Our starting design is a helical minibinder of 67 residues, modelled against a bacterial Activator of Hsp90 ATPase homologue 1/2-like C-terminal domain-containing protein.

The target: MTERSVVHSTFVIERLYPAAPSKVFFALSNPDAKRHWFTDPGNPMPSRYELDFRVGGKEINAGGPKDGPIHVYTATYWDIVPDQRIVYSYDMLFGDIRISVSLATIELFAEDKSTRLVLTEQGAFLDGHDTSGTREHGTGVLLDLLGKFLRIET

The starting binder: RLTVAEIFNLFMDGADLYSPDDLRDDDKLREAVAELSGDADADGSDEERRNFDEAVRLARGYVESRR

This is the structural model for those sequences.
């Protein structure tokens, strides 16, 4: 039997994107745009992605190896200020086990022709199934993928 | 071959060269995306056509979101 525990932690990630806040916000809020960059780094082809981007709306991202357990990200949106702020909560399942629950806030600040994005996440990491450090790293990878989506590459 | 993201970003970089009313017309929006992306509008393979069509869909979503 796994010993029961909860570890609470907060992390902050900042990125500077060469795009106006409206373009960054579109990439975060439009289901068709978001599915181009919001992928599991280990499993880039999710079996299910849905986004209802409104207060009270849900987001689900489920995927995994063909014959293995799946990861399920499920989010609820609580506060939305266009081009400026998104507040949402989410949990993460691995198979049928809940490994964490988080509150996340994304803030966008215009800087000339660029946007400074600040993501703040507060999480409860359950029974040692995952850590804040691992979550912070994976979230940083996703924000780097967002950056690639927002740039023209040659 | 340009990817969906590349076509969409070329549109986004030049969209202010077009009137907002023109970009709300489906045919004119598609022409703007083609012009700004160097005629990525499916003169080639099925993949190129799909990428262009997807990028136009993203562009339409962006224009509508700014209403």
């Amino acid at each position: 039997m796994t010993e029961r525990s909860v570890v609470h932690s907060t992390f902050v990630i900042e990125r500077l994107y060469p795009a106006a806040p409206s373009k960054v916000f579109f990439a975060l809020s439009n289901p068709d745009a978001k599915r181009h960059w919001f992928t599991d780094p280990g499993n880039p082809m999710p079996s299910r992605y849905e986004l209802d981007f409104r207060v009270g709306g849900k987001e689900i991202n489920a995927g995994g190896p063909k014959d293995g357990p799946i990861h399920v990200y499920t989010a609820t949106y609580w506060d939305i200020v266009p081009d400026q702020r998104i507040v949402y909560s989410y949990d993460m399942l691995f198979g049928d086990i809940r490994i964490s629950v988080s509150l996340a806030t994304i803030e966008l600040f215009a800087e000339d022709k660029s946007t400074r994005l600040v993501l703040t996440e507060q999480g409860a990491f359950l029974d040692g199934h995952d850590t804040s450090g691992t979550r912070e790293h994976g979230t940083g990878v996703l924000l780097d993928l967002l950056g690639k989506f927002l740039r023209i590459e040659t | 071959r340009l990817t969906v993201a590349e076509i969409f970003n070329l549109f986004m970089d030049g969209a202010d060269l077009y009137s907002p009313d023109d970009l709300r017309d489906d045919d004119k929006l598609r022409e703007a995306v083609a012009e700004l992306s160097g005629d990525a509008d499916a003169d080639g393979s099925d993949e190129e056509r799909r990428n262009f069509d997807e990028a136009v869909r993203l562009a339409r979503g962006y224009v509508e979101s700014r209403r």

The binder leans on the target with helices 1 and 4. Helix 1 meets the target's K23, F26, H36 and the stretch from F149 to I152, while helix 4 runs past the target's S22, F26, D32, A33 and H36 and ends near its D83. Every structure and every verdict on binding here is computed, with no experiment behind it. We compare each design with the best so far, which we call the template.

We begin in helix 1 with A5→I, E6→R and M12→Q. A5 rests on the target's F149, E6 grazes its E153, and M12 lies against its K23. The substitutions leave a much weaker predicted binder. The model cannot place it reliably, so we have no new contacts to read and no way to divide the blame.

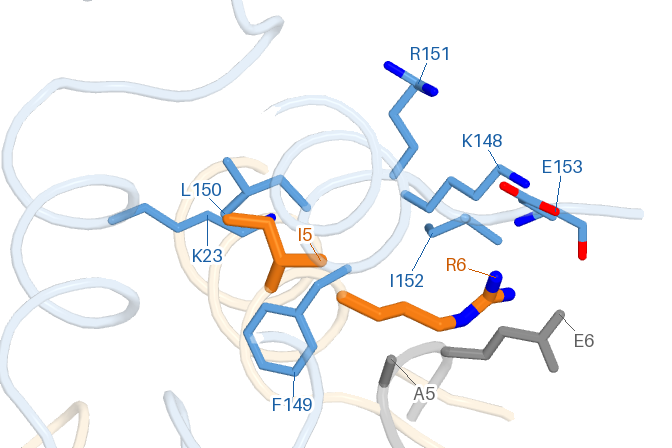
A5→I and E6→R laid onto the template's pose near the target's F149 and E153, with old side chains gray, new ones orange and target residues blue. In every panel, a dashed line is a polar contact in that particular model; some don't hold up in repeat predictions, and the text doesn't count them.

Now Y62→F, in helix 4. The tyrosine sits against the target's S22 and F26 and hydrogen bonds to that serine. The substitution likely makes the binder tighter, and this becomes the template. Phenylalanine keeps both packing partners without the hydrogen bond, so the hydroxyl may have cost more to bury than it repaid.

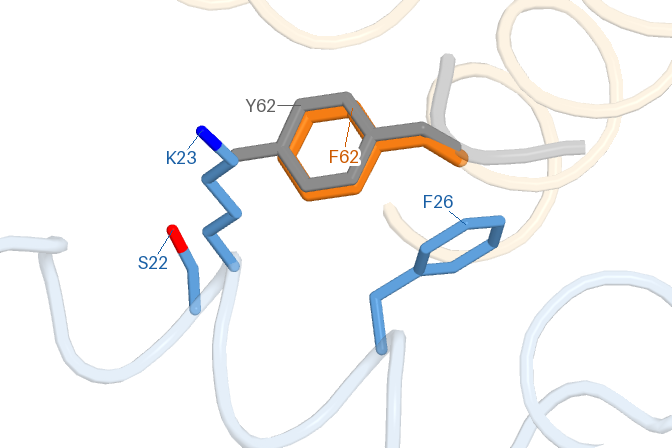
Y62→F beside the target's S22, K23 and F26.

Next come E6→D, G61→A and F62→Y. E6 is near the target's like-charged E153, G61 brushes its F26 and N30, and F62 covers its S22 and F26. By the model's reckoning, this variant is far weaker than the template. Yet D6 hydrogen bonds to the backbone of the target's E153, A61 meets its F26, and Y62 regains the bond to its S22. Restoring tyrosine probably accounts for some of the loss, but the added contacts do not explain its size.

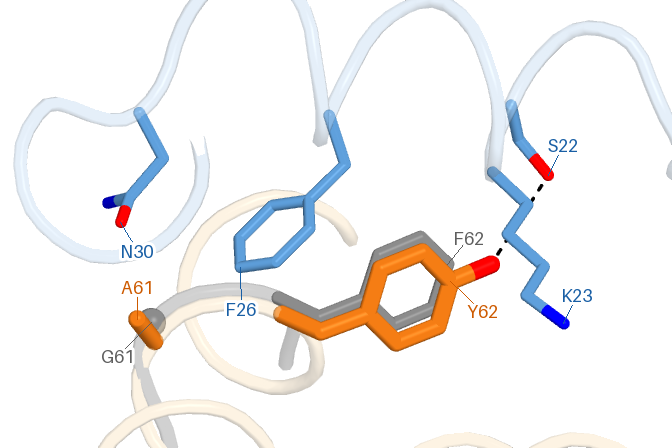
F62→Y and G61→A near the target's S22, F26 and N30.

Consider R57→K, where the arginine lies against the target's D32 and forms a salt bridge with it. This leaves a stronger predicted binder, and we carry it forward. Lysine makes the same contacts. Its smaller charged tip may suit the spot better, though the contacts themselves reveal no reason.

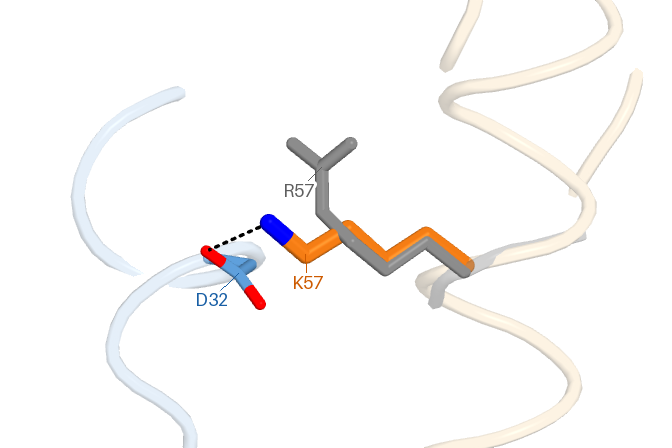
R57→K beside the target's D32.

The next design has L2→Y, M12→E and R66→L. L2 has no lasting partner, M12 leans on the target's K23, and R66 forms a salt bridge with its D83. Together they likely make the binder much looser. No dependable pose emerges. A glutamate near lysine sounds attractive, but methionine's greasy chain may matter more, and the other substitutions could also contribute.

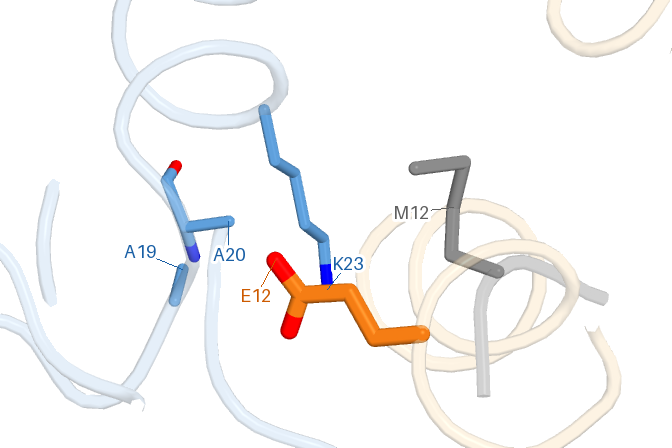
M12→E laid onto the template's pose near the target's A19, A20 and K23.

Take A5→V, N51→Q and R66→Q. A5 touches the target's F149, N51 makes no steady contact, and R66 pairs with the target's D83. The model rates this variant about as good as the template, which stays. V5 reaches the target's H36 as well as its F149, while the binder's L58 loses that phenylalanine. Q66 merely skims the target's S22, so the salt bridge seems dispensable, unless a gain masks its loss.

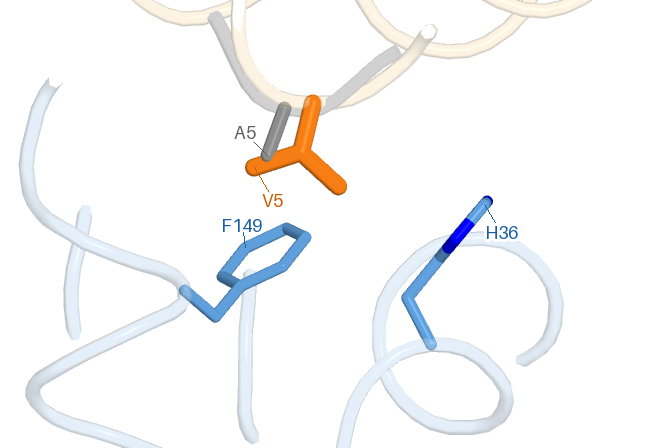
A5→V beside the target's H36 and F149.

E31→A and E35→K in helix 3 come with A40→D in a loop, and none of the old residues holds on to the target. They leave an about equally good predicted binder, and we keep the template. The new residues also stay clear of the interface, which presumably explains the indifference.

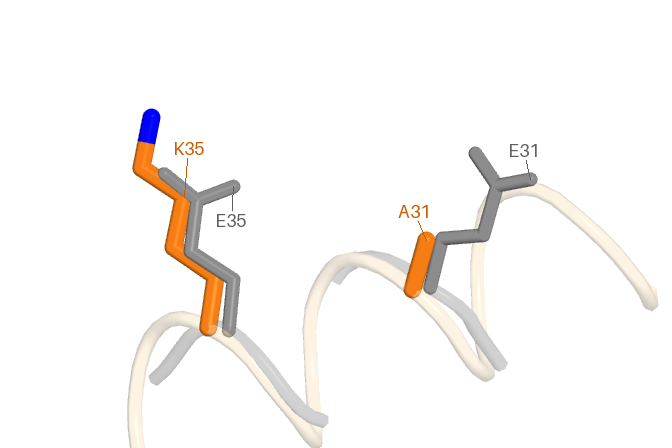
E31→A and E35→K, with no target residue near enough to draw.

Now L2→F, E6→D and R66→K. L2 is free of the target, E6 presses against the target's E153, and R66 bridges to its D83. These likely make the binder far looser. F2 finds no partner, D6 bonds to the backbone of the target's E153, and K66 only grazes its S22. Aspartate at 6 has now appeared in two poor designs. It is less comfortable in a helix than glutamate, but we have not isolated it.

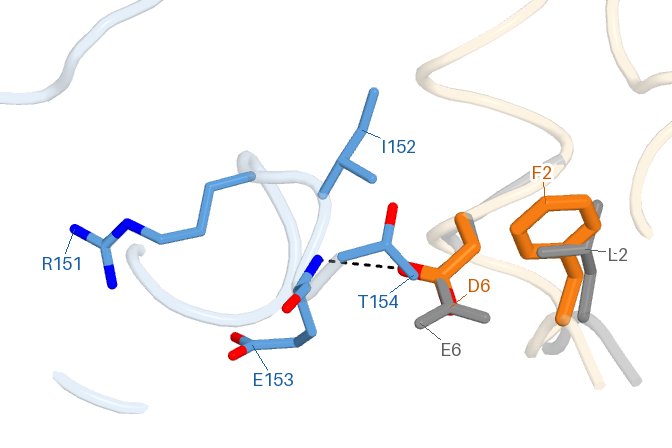
E6→D and L2→F near the target's R151 to T154.

We turn to E6→M, D13→W and R66→K, whose original residues meet the target's E153, I152 and D83, respectively. By the model's reckoning, the variant is much weaker than the template. Its placement is uncertain. Tryptophan may be too bulky beside the target's I152, although lysine at 66 is also a suspect.

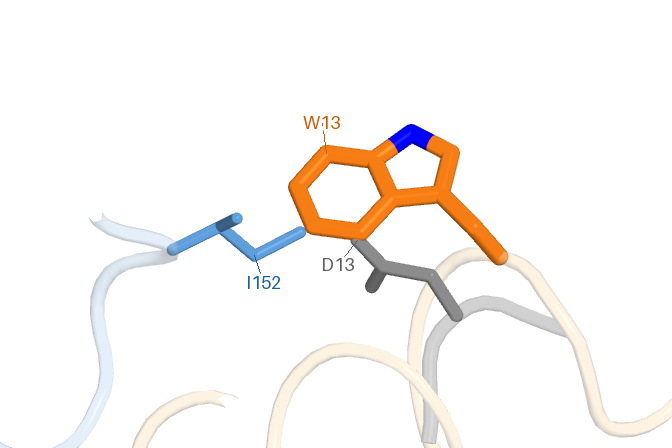
D13→W laid onto the template's pose beside the target's I152.

Next are A5→V, M12→L and L17→K. A5 contacts the target's F149 and M12 its K23, while L17 has no regular partner. The result is a far weaker predicted binder. V5 and L12 keep their predecessors' partners and K17 finds none, but the binder's E6 and L58 slip off the target's E153 and F149. Valine was tolerated earlier, so suspicion leans toward leucine, whose branched chain may fit the target's K23 less well than flexible methionine.

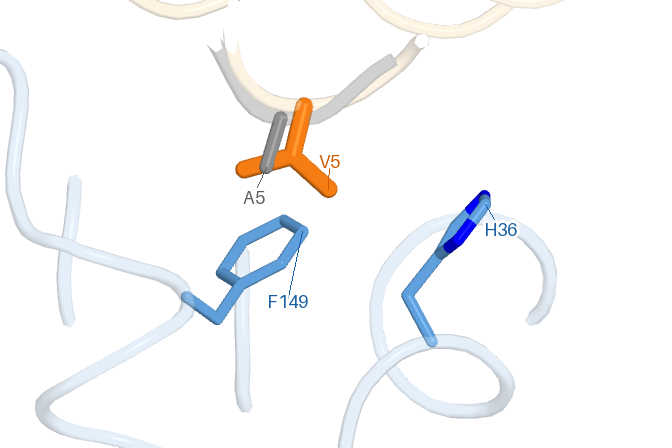
A5→V near the target's H36 and F149.

Here we have N9→I, M12→Q and R66→H. N9 hydrogen bonds to the target's K23 and to the backbone of its F149 and R151, and also touches its I152. M12 and R66 meet the target's K23 and D83. The substitutions likely loosen binding greatly. The model settles on no trustworthy pose. Isoleucine cannot make asparagine's hydrogen bonds, which is one plausible cause.

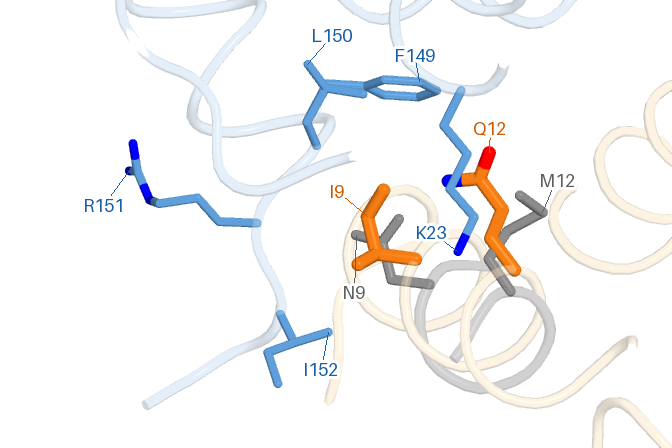
N9→I and M12→Q near the target's K23 and F149 to I152.

Then N9→F, M12→E and L58→Y. N9 holds those same hydrogen bonds, M12 flanks the target's K23, and L58 nestles among its D32, A33 and F149. The model judges this variant far weaker than the template. Again we get no credible pose. Large rings at two closely packed positions may crowd the interface, and the methionine is gone as well.

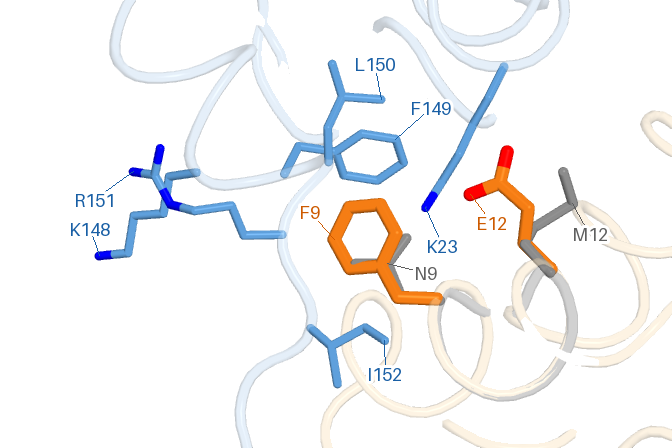
N9→F and M12→E laid onto the template's pose near the target's K23 and K148 to I152.

Now V4→A, A5→V and S19→P. V4 touches the target's H36, A5 its F149, and S19 lies in a loop away from the interface. These leave a stronger predicted binder, our new template. A4 lets go of the target and V5 spans its H36 and F149, while the binder's E6 and L58 lose their packing with the target's E153 and F149. Valine at 5 brought no gain in earlier company, so perhaps it benefits from a smaller neighbour, or perhaps proline steadies the loop.

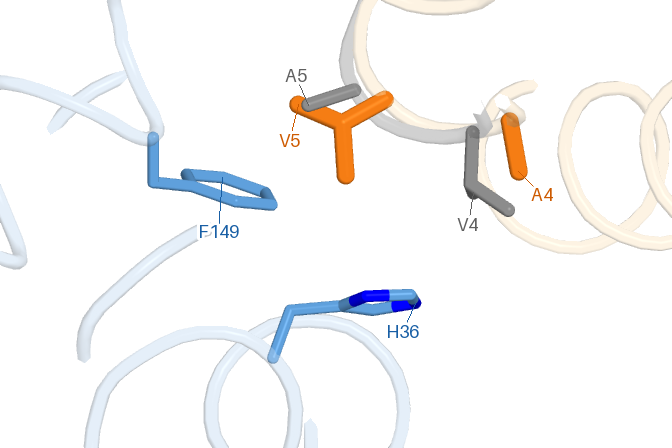
A5→V and V4→A near the target's H36 and F149.

To that we add E6→Q, L17→K and R24→L. E6 brushes the target's E153 and T154, and the other two have no steady partners. The set likely makes the binder tighter, and it becomes the template. Q6 still skims the target's E153, K17 and L24 stay clear, and the binder's E54 gains packing against the target's H36. Removing a negative charge near E153 could help, though no substitution is isolated. Lysine at 17 is evidently acceptable here, which strengthens our earlier suspicion of leucine at 12.

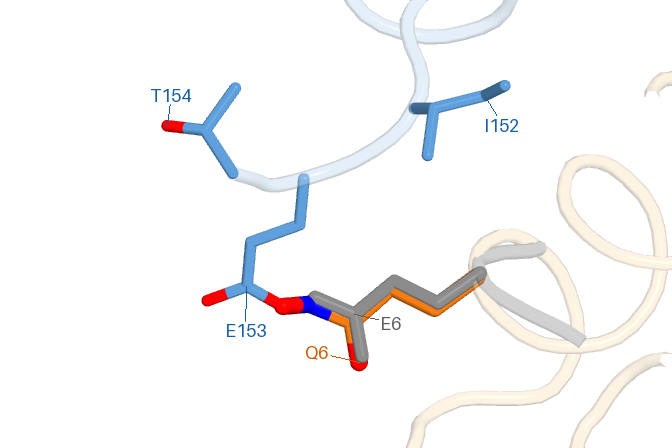
E6→Q near the target's I152, E153 and T154.

Let us look at R66→K alone. The arginine lies along the target's S22 and bridges to its D83. By the model's reckoning, the variant is weaker than the template. Lysine keeps neither contact, perhaps for lack of reach. But glutamine gave up the bridge with no apparent cost, so that loss is an incomplete explanation.

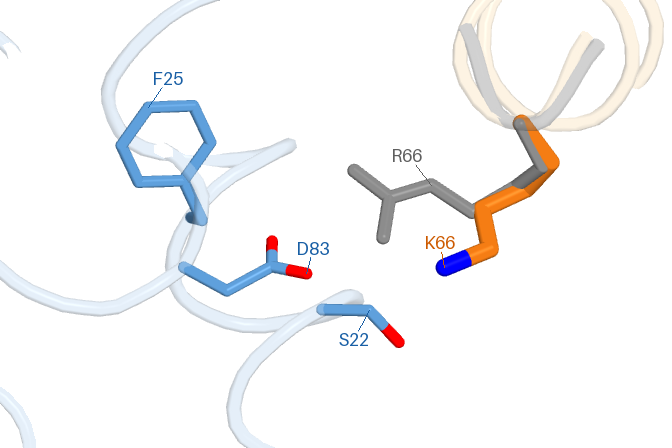
R66→K near the target's S22, F25 and D83.

Next, V5→D, L58→I and G61→I. V5 covers the target's H36 and F149, L58 fits against its D32, A33 and H36, and G61 just reaches its F26 and N30. They leave a much weaker predicted binder. No convincing pose survives. A charge on an aromatic patch, altered branching at 58 and bulk in place of glycine could each be responsible.

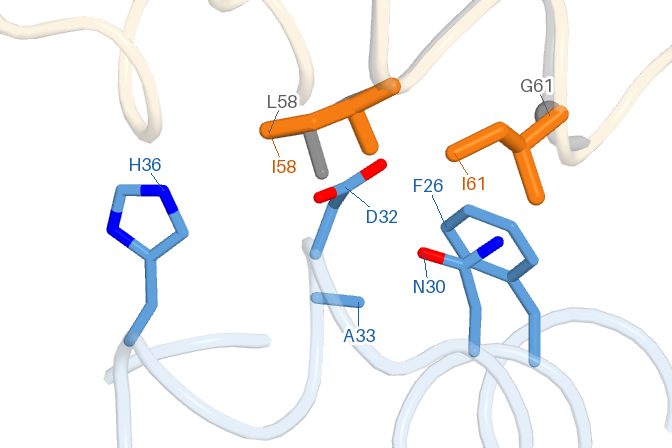
L58→I and G61→I laid onto the template's pose near the target's F26, N30, D32, A33 and H36.

Now N9→L by itself, replacing the residue that hydrogen bonds to the target's K23 and the backbone of its F149 and R151. This likely makes the binder far looser. Leucine lies against the target's L150, R151 and I152 but makes none of those bonds. The binder's M12 and F62 gain contacts with the target's K23, while F8 loses the target's F149, and E54 and L58 lose packing with its H36. The asparagine's amide apparently holds the interface in register.

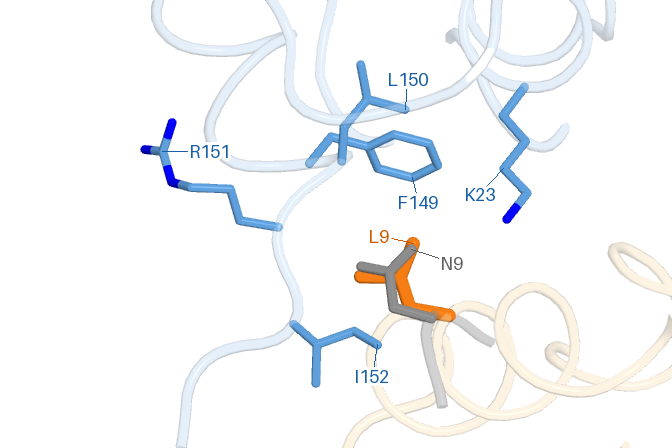
N9→L among the target's K23 and F149 to I152.

Consider R1→G, D43→E and R66→Q. R1 and D43 are loop residues without steady partners, and R66 meets the target's S22 and D83. The model finds this variant about as good as the template, which we retain. G1 and E43 stay unengaged and Q66 only grazes the target's S22, again suggesting that the salt bridge is optional.

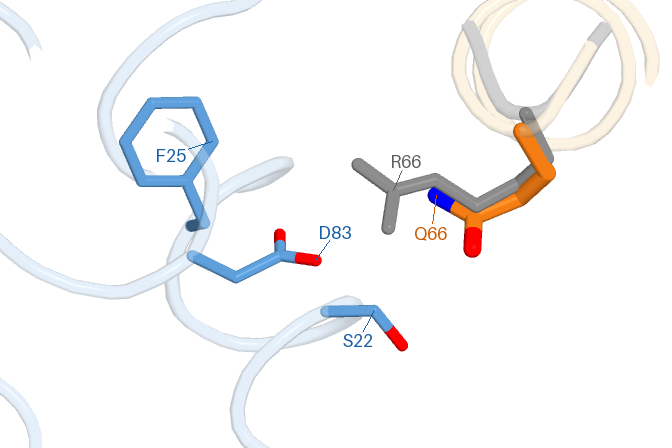
R66→Q near the target's S22, F25 and D83.

The best design therefore carries V4→A, A5→V, E6→Q, L17→K, S19→P, R24→L, R57→K and Y62→F. It has a confidently modelled interface and is predicted to bind far better than the start.

Its sequence: RLTAVQIFNLFMDGADKYPPDDLLDDDKLREAVAELSGDADADGSDEERRNFDEAVKLARGFVESRR

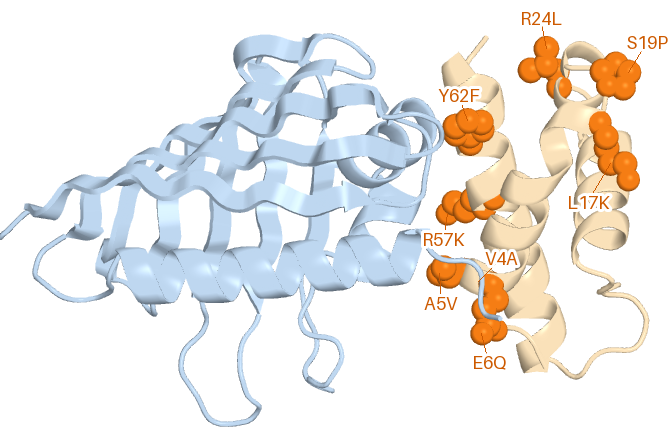
The final complex, with the target pale blue, the binder pale orange and side chains that differ from the start as orange spheres.

So what does this target want? In helix 1, the predictions favor asparagine at 9, bonding to the target's K23 and backbone, and disfavor hydrophobic replacements. Around it, the binder's V5, F8 and L10 supply hydrophobic packing against the target's H36, F149, F26 and I152. Methionine at 12 looks worth keeping beside the target's K23, as does neutral glutamine at 6 near its E153, though both were changed only in combination.

In helix 4, the predictions favor phenylalanine over tyrosine at 62, against the target's S22 and F26, and lysine over arginine at 57, beside its D32. The binder's E54 and L58 hold the target's H36. At 66, arginine or glutamine appears to serve, while lysine is predicted to weaken binding. With less certainty, the predictions argue against aspartate at 5 or 6, tryptophan at 13, and disturbing L58 or enlarging G61.